A minibinder against a putative pre-16S rRNA nuclease from Pacificimonas

The starting design is a 79-residue helical minibinder that lays its first two helices against the target, a putative pre-16S rRNA nuclease from Pacificimonas. All structures and changes in binding described here are computed, not measured.

Target sequence: MTPEQFRARLPDRGILCGLDFGTKRIGMAFSDSDWQFAGPDSVLKRTKQTADFAVLSERLVMRQAKGIVLGMPLNMDGSGGPAAQRVRAFGRALEAAFPLPVMLWDERLTSEAAQEAMAEAGVPRARWPEKIDAHAAALILRGAMEALTRSPPMV

Starting design: SSEEEKLEELKALFEIMNEFYDEMEEEGPNIDEEDEEILLSDVEMAIEAEGIDMPKEIIKKRLKAFLEKKKKKRKRKKQ

Structure prediction before any mutation:
Amino acid sequence: MTPEQFRARLPDRGILCGLDFGTKRIGMAFSDSDWQFAGPDSVLKRTKQTADFAVLSERLVMRQAKGIVLGMPLNMDGSGGPAAQRVRAFGRALEAAFPLPVMLWDERLTSEAAQEAMAEAGVPRARWPEKIDAHAAALILRGAMEALTRSPPMV
Amino acid sequence: SSEEEKLEELKALFEIMNEFYDEMEEEGPNIDEEDEEILLSDVEMAIEAEGIDMPKEIIKKRLKAFLEKKKKKRKRKKQ
């Protein structure tokens, strides 16, 4: 789904959820309703899909999220590997399970940026291992929000 | 043919299982029962996303056999 298609599926304003889908953990982040800020929320330790989706559902409902941005781990040459294949499958599962639009977002360059973002947010370094996936999710979400707000047509 | 299609589907399943297992093992080599449930979920989702119509019981049986093979290889390496 392109940013334009995703935007067409969203209300004028509303909270977005960013997800960093890893092998053992899911990082979660949420935006404000006006898409000016994205902050890390939590890291979900994966168990199985039904349990993971129950936790995601609770958080999405609690925050009244209107859309999901899912990080897409591409190789630097733009090709997809096993991680990208897994994320695409997870994105389809999200669309089947939740009444929310899901956009995949290219996350090439996120690892060093995630550490920089934690430093900017003032996260103590002792807590970095437990928080890094949520900050990666916040970076994914921030990049997507910039694309969604870059050039709205004049009305 | 149907035999060629089934062979290609089994090859795809094995490639997915092997790639997802290797990715998880790189993060931490001790794959426990909770990790195996995650692998099963990921493999099932990927097979469905590929448009392969394979019963979940077959996927689970094949993954279980795959994981048993990996455990035997690890046991011999440790000895």
């Amino acid at each position: 789904m392109t940013p334009e298609q995703f935007r067409a599926r969203l209300p004028d304003r509303g909270i977005l959820c960013g997800l960093d889908f890893g092998t053992k953990r899911i990082g979660m982040a949420f935006s404000d309703s006006d898409w000016q800020f994205a902050g890390p929320d939590s890291v979900l330790k994966r168990t199985k899909q039904t349990a993971d989706f129950a936790v995601l559902s609770e958080r999405l409902v609690m925050r009244q999220a209107k859309g999901i941005v899912l990080g897409m781990p591409l190789n630097m040459d733009g090709s997809g590997g096993p991680a990208a294949q897994r994320v695409r499958a997870f994105g389809r599962a999200l669309e089947a399970a939740f009444p929310l639009p899901v956009m995949l977002w290219d996350e090439r360059l996120t690892s060093e940026a995630a550490q920089e973002a934690m430093a900017e947010a003032g996260v103590p370094r002792a807590r970095w291992p437990e928080k890094i996936d949520a900050h990666a999710a916040a970076l994914i979400l921030r990049g997507a929000m910039e694309a969604l707000t870059r050039s709205p047509p004049m009305v | 043919s149907s035999e060629e299609e089934k062979l290609e589907e089994l090859k795809a399943l094995f490639e997915i299982m092997n790639e997802f297992y290797d990715e998880m093992e790189e993060e931490g080599p001790n794959i426990d029962e909770e990790d195996e449930e995650i692998l099963l979920s990921d493999v099932e989702m990927a097979i469905e996303a590929e448009g392969i119509d394979m019963p979940k019981e077959i996927i689970k049986k094949r993954l279980k056999a795959f994981l048993e093979k990996k455990k035997k290889k690890r046991k011999r390496k440790k000895q």

The binder's first helix, through Glu19, Phe20, Glu23 and Glu27, reaches from a target helix at Pro82 to Arg86 across to target Thr23, Lys24 and Arg25. On its second helix, Asp35 pairs with target Lys24, Ile38 and Asp42 meet the loop at target Arg46, and Met45 and Ala49 lie along the target helix from Ala89 to Ala93. Each step alters the best design so far, and the swapped residues are always the binder's.

The first step puts aspartate in place of Ile38, which rests on target Arg46 and Thr47, and isoleucine in place of Met45, which lies against target Gln49, Ala89, Phe90 and Ala93. The pair is predicted to be very unfavorable for binding, and the variant has no reliable placement on the target. Losing a nonpolar contact or methionine's flexible reach could each be responsible.

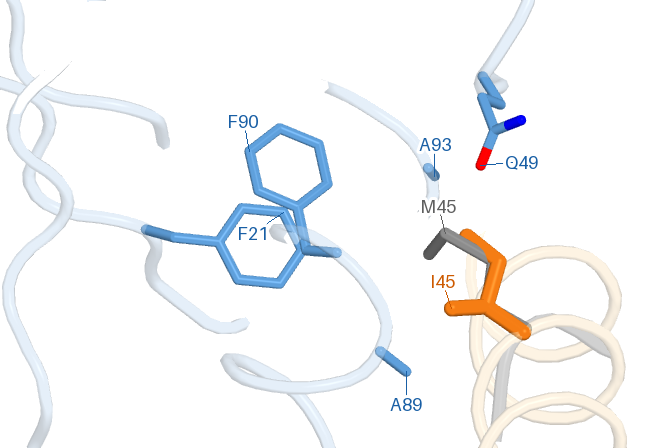
Isoleucine in place of Met45, overlaid on the earlier pose near target Gln49, Ala89, Phe90 and Ala93, with the old side chain gray, the new one orange and target residues blue. Dashes in these pictures mark polar contacts in a single prediction; the text counts only contacts that most of the models share.

Next come tyrosine in place of Glu23, glutamine in place of Asp42 and leucine in place of Ala49. Both acids form salt bridges with target Arg86, Asp42 also pairs with target Arg46, and Ala49 touches target Ala89 and Arg92. Predicted binding worsens sharply, with no dependable binding position. Removing negative charge opposite the arginines is a plausible cause, though the added bulk may matter too.

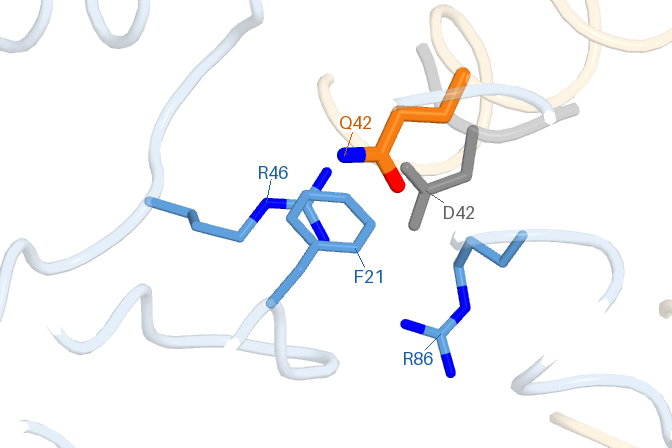
Glutamine in place of Asp42, overlaid on the earlier pose near target Arg46 and Arg86.

The third step brings tyrosine in place of Glu27, proline in place of Glu37 and asparagine in place of Asp42. Glu27 hydrogen-bonds to target Thr23 and pairs with Arg25, Glu37 grazes target Thr47, and Asp42 bridges the target's arginines. By prediction, these swaps probably leave the binder holding the target far less tightly. Its position becomes uncertain. Neutral side chains cannot keep the salt bridges, and proline may also disrupt the second helix.

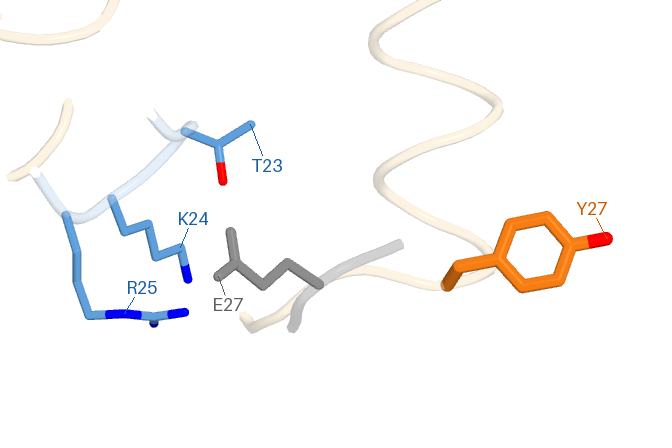
Tyrosine in place of Glu27, overlaid on the earlier pose near target Thr23, Lys24 and Arg25.

Then comes serine in place of Gly28, a loop residue that just brushes target Lys24. The swap is predicted to be favorable for binding and is carried forward. Serine hydrogen-bonds to that lysine, which likely helps, and it may also make the loop less floppy.

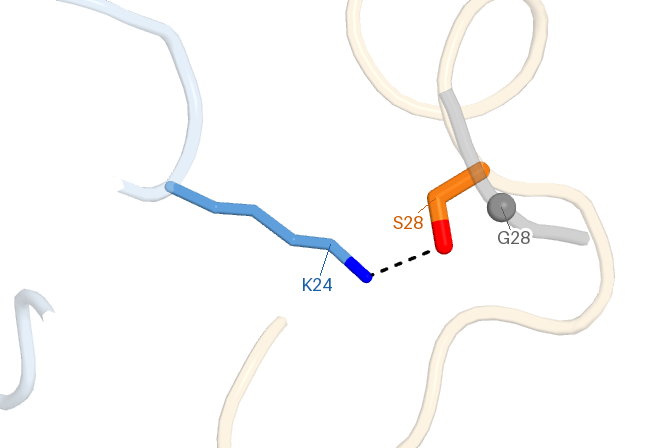
Serine in place of Gly28, beside target Lys24.

The fifth step puts aspartate in place of Ser41, which hydrogen-bonds to the backbone of target Gln49. Modelled binding worsens, so serine stays. Aspartate makes the same bond, and the contacts do not explain the loss. A charge may be costly to shield from water here, or may repel the binder's neighboring Asp42.

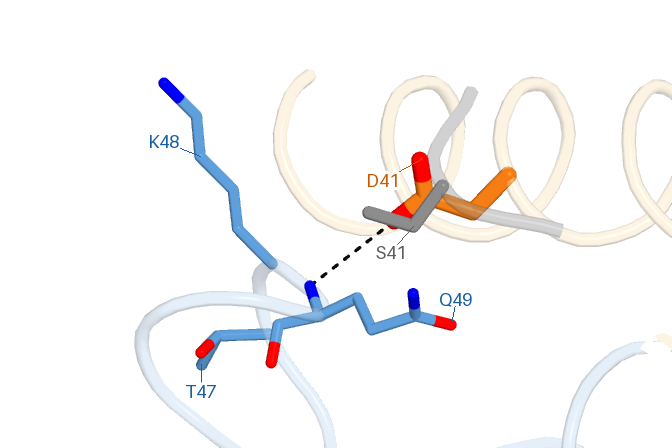
Aspartate in place of Ser41, near target Thr47, Lys48 and Gln49.

The next step combines glutamine in place of Ser1, glutamine in place of Phe14 and asparagine in place of Glu19. Of these, only Glu19 steadily touches the target, at Pro82. The binder is expected to hold the target more tightly, and all three swaps are kept. Asn19 still rests on Pro82, the glutamines make no lasting contact, and binder Ala49 settles against target Arg92. These small changes do not show which swap helps or why.

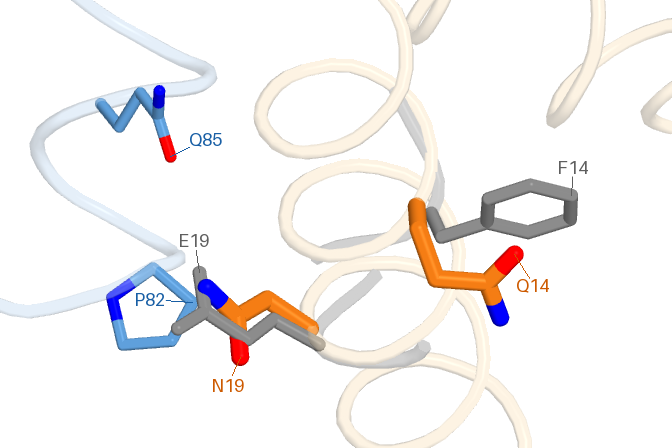
Asparagine in place of Glu19 and glutamine in place of Phe14, with target Pro82 and Gln85.

Step seven puts leucine in place of Glu23 and alanine in place of Glu34. Glu23 touches target Thr23 and Ala83 and pairs with Arg86, while Glu34 has no steady partner. The pair is computed to be favorable for binding and joins the best design so far. Leu23 nestles against target Pro82, Ala83 and Arg86, and Ala34 stays clear. Binder Met24 and Glu27 now lean on target Thr23, although Glu27 and Ser28 lose their hydrogen bonds. Nonpolar contact seems to suit this patch better than a salt bridge, but Ala34, which favors helix, could contribute.

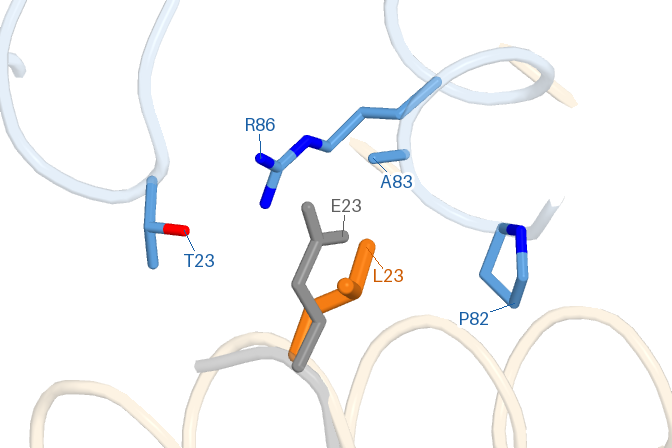
Leucine in place of Glu23, among target Thr23, Pro82, Ala83 and Arg86.

Tyrosine in place of Glu27 now comes with tryptophan in place of Asp42. Glu27 pairs with target Arg25, and Asp42 pairs with target Arg46 while touching Arg86. Predicted binding worsens greatly, and no trustworthy arrangement of the complex emerges. Large neutral rings are presumably poor substitutes for acids facing arginines.

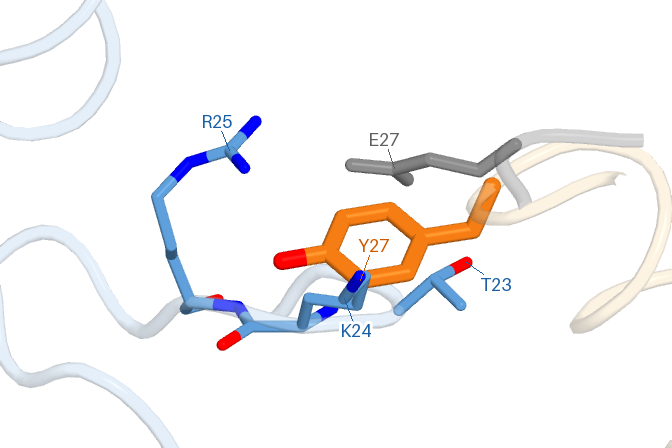
Tyrosine in place of Glu27, overlaid on the earlier pose beside target Thr23, Lys24 and Arg25.

The ninth step puts tyrosine in place of Met24, which lies on target Thr23 and Lys24, and glutamine in place of Ile38, which touches target Lys24, Arg46 and Thr47. The model suggests a much looser hold on the target. Gln38 gains a hydrogen bond to the backbone of target Arg46, but both new residues leave Lys24. Binder Glu27 also loses its salt bridge and Ser41 its hydrogen bond, so the fit against the target's loops appears disturbed.

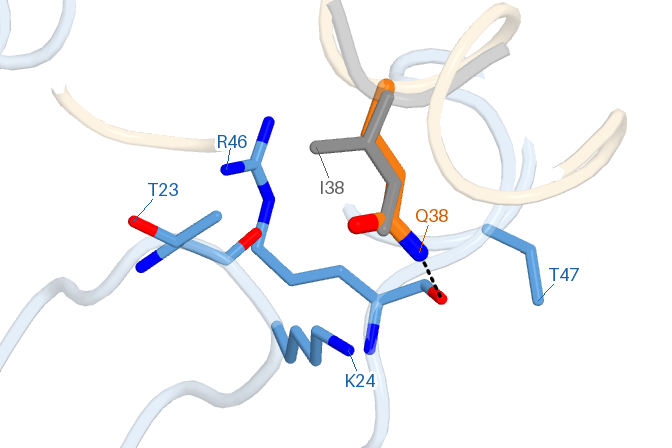
Glutamine in place of Ile38, near target Lys24, Arg46 and Thr47.

Next is leucine in place of Arg76, on the third helix and without steady target contact. The swap is predicted to be about neutral for binding and is not kept. Leucine makes no lasting contact either, which likely explains why it matters so little.

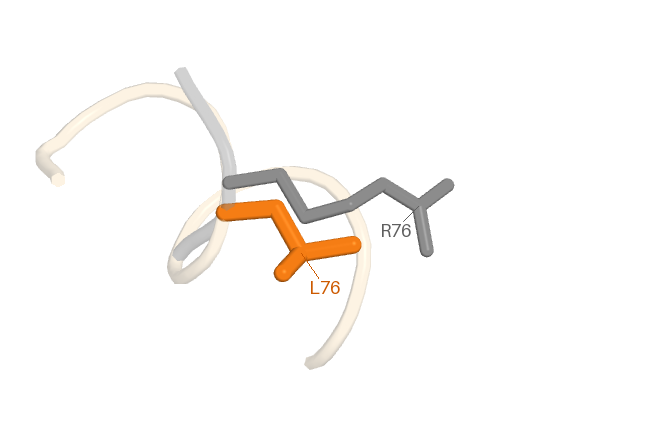
Leucine in place of Arg76, with no target residue near enough to draw.

Step eleven puts asparagine in place of Ser41, the partner of the backbone at target Gln49. Computed binding holds roughly level, and serine stays. Asparagine keeps the hydrogen bond and also leans on Gln49, while binder Ile38 slips off target Lys24. Since asparagine is about as large as aspartate, the earlier loss here more likely reflects charge than size.

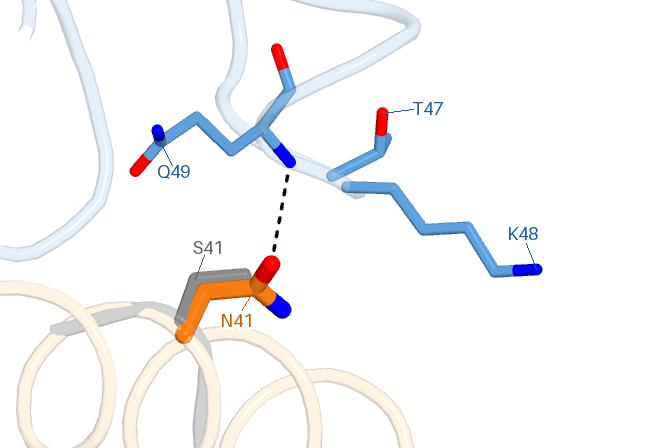
Asparagine in place of Ser41, near target Thr47, Lys48 and Gln49.

Then come asparagine in place of Leu23, which sits on target Pro82, Ala83 and Arg86, and glutamate in place of Ala49, which touches target Ala89. The binder is predicted to grip the target far less tightly. Asn23 hydrogen-bonds to target Arg86 and Glu49 forms a salt bridge with target Arg92, but leucine's nonpolar contacts are gone, and binder Glu27 and Ile38 no longer rest on target Lys24. The new polar bonds apparently cannot make up for this.

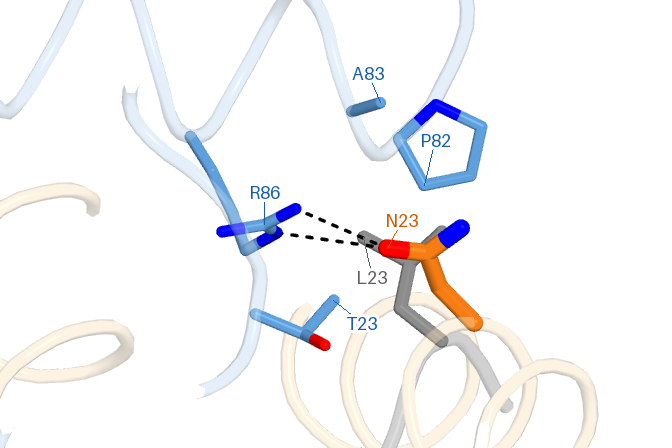
Asparagine in place of Leu23, near target Pro82, Ala83 and Arg86.

The following step puts leucine in place of both Phe20, which lies on target Gln85 and Arg86, and Ile38, which touches target Lys24, Arg46 and Thr47. The pair is unfavorable for modelled binding. Leu38 keeps the same partners, but Leu20 reaches only Arg86, and binder Ser41 loses its hydrogen bond. The missing ring may be the cost, though a changed shape at position 38 could also count.

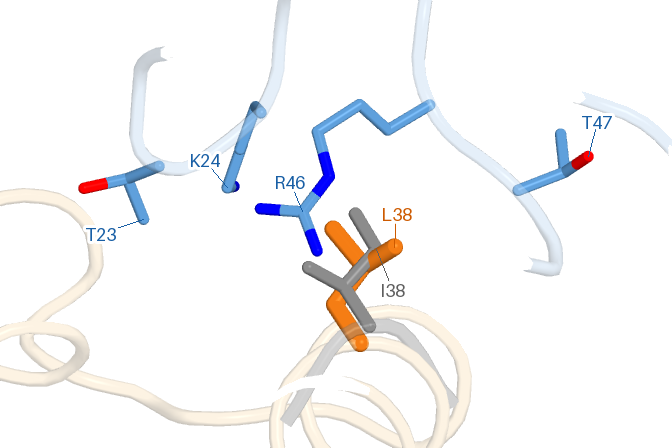
Leucine in place of Ile38, near target Lys24, Arg46 and Thr47.

Step fourteen is alanine in place of Leu23, the residue covering target Pro82, Ala83 and Arg86. Predicted binding worsens. Alanine has no steady contact, and binder Met24, Glu27 and Ile38 stop leaning on target Lys24, although Glu27 and Ser28 regain their hydrogen bonds. This lone swap suggests that leucine's bulk both fills the patch and helps seat its neighbors.

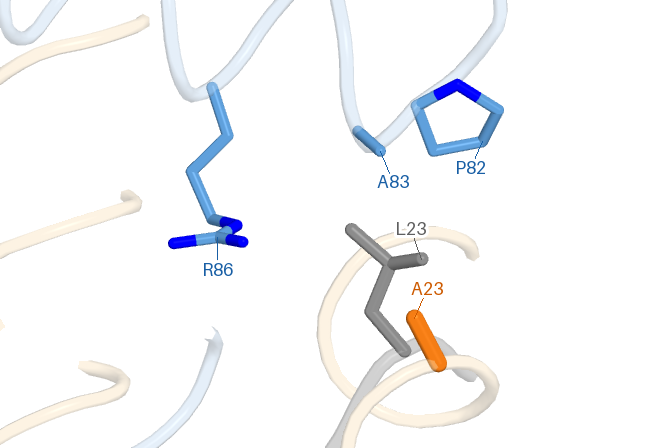
Alanine in place of Leu23, opposite target Pro82, Ala83 and Arg86.

Next are glycine in place of Ile38, isoleucine in place of Ala46 and glutamine in place of Ala49. Ile38 rests on target Lys24, Arg46 and Thr47, Ala46 skims target Ala89, and Ala49 sits against it. The prediction is a far weaker hold on the target. Binder Ile46 reaches target Gln85 and binder Gln49 hydrogen-bonds to the backbone of target Ala89, but Gly38 only grazes the target. Glycine likely leaves a gap and loosens the helix, while the larger residues may shift its seating.

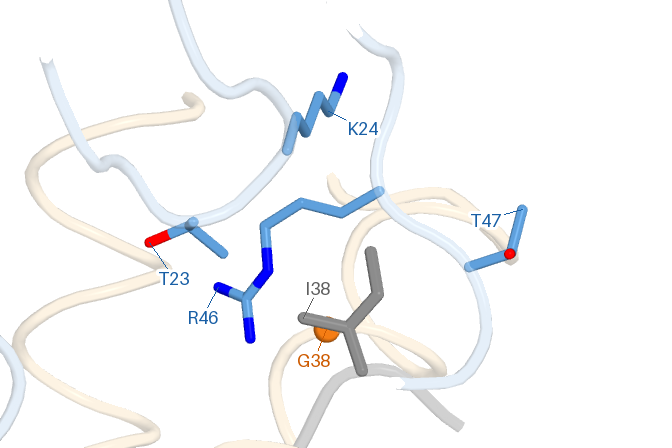
Glycine in place of Ile38, near target Lys24, Arg46 and Thr47.

Step sixteen brings tryptophan in place of Phe20, leucine in place of Met24 and leucine in place of Ala49. The old residues touch, respectively, target Gln85 and Arg86, Thr23 and Lys24, and Ala89. The combination is computed to be strongly unfavorable for binding. Trp20 hydrogen-bonds to target Gln85 and reaches Ala89, Leu24 keeps only target Thr23, and Leu49 moves to target Arg92 and Ala93. Binder Asp42 stops resting on target Arg86 and Met45 leaves target Phe90, suggesting that the added bulk displaces the second helix.

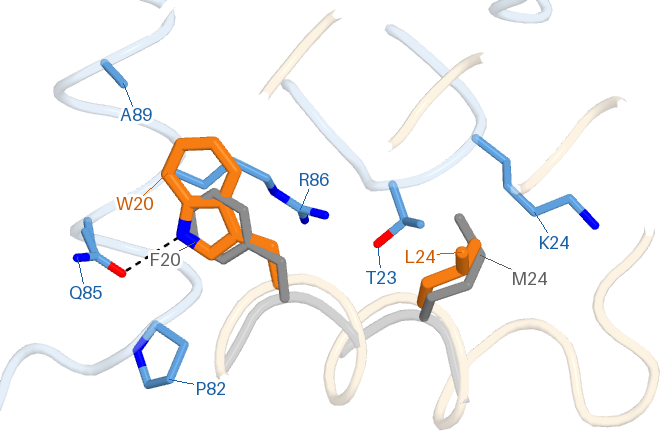
Tryptophan in place of Phe20 and leucine in place of Met24, with target Thr23, Lys24, Gln85, Arg86 and Ala89.

Step seventeen puts leucine in place of Asn19, which rests on target Pro82, and glutamate in place of Asp42, which pairs with target Arg46 and touches Arg86. Predicted binding worsens. Leu19 stays on Pro82 and Glu42 forms salt bridges with both arginines, while binder Ile38 loses target Lys24. The contacts offer no clear explanation, though the longer acid may fit less comfortably.

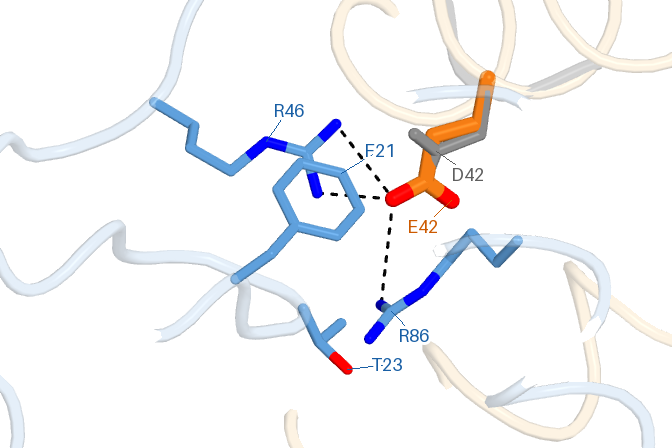
Glutamate in place of Asp42, near target Arg46 and Arg86.

The best design overall is the one from step seven, carrying Gln1, Gln14, Asn19, Leu23, Ser28 and Ala34. It is predicted to bind far better than the starting design, and its interface is modelled with confidence.

Final design: QSEEEKLEELKALQEIMNNFYDLMEEESPNIDEADEEILLSDVEMAIEAEGIDMPKEIIKKRLKAFLEKKKKKRKRKKQ

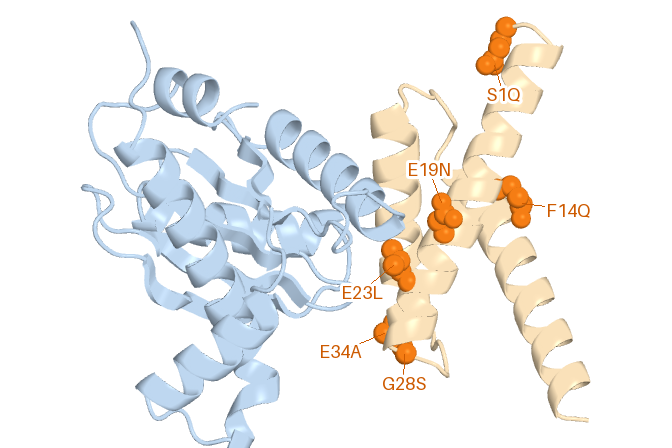
The final complex, with the target pale blue, the binder pale orange and side chains that differ from the start as orange spheres.

Against this target, the predictions favor a nonpolar core with acids facing the basic residues around it. The clearest preference is for leucine at binder position 23, covering target Pro82, Ala83 and Arg86. Binder Phe20 lies on target Gln85 and Arg86, Met24 and Ile38 on the loops, and Met45 against target Phe90 and Ala93. Binder Glu27, Asp35 and Asp42 pair with target Arg25, Lys24 and Arg46, respectively. Support for these residues is less direct, since they were changed only in combination or, for Asp35, not at all. Serine is favored over glycine at binder position 28, a neutral polar side chain suits position 41, and alanine appears sufficient at 49.

The predictions argue against shrinking Leu23 or placing an acid at binder position 41. More tentatively, they disfavor removing the acids at 27 and 42, making 38 polar or tiny, and adding bulk at 20 or 49. An extra hydrogen bond or salt bridge seldom seems to repay the loss of a close nonpolar fit.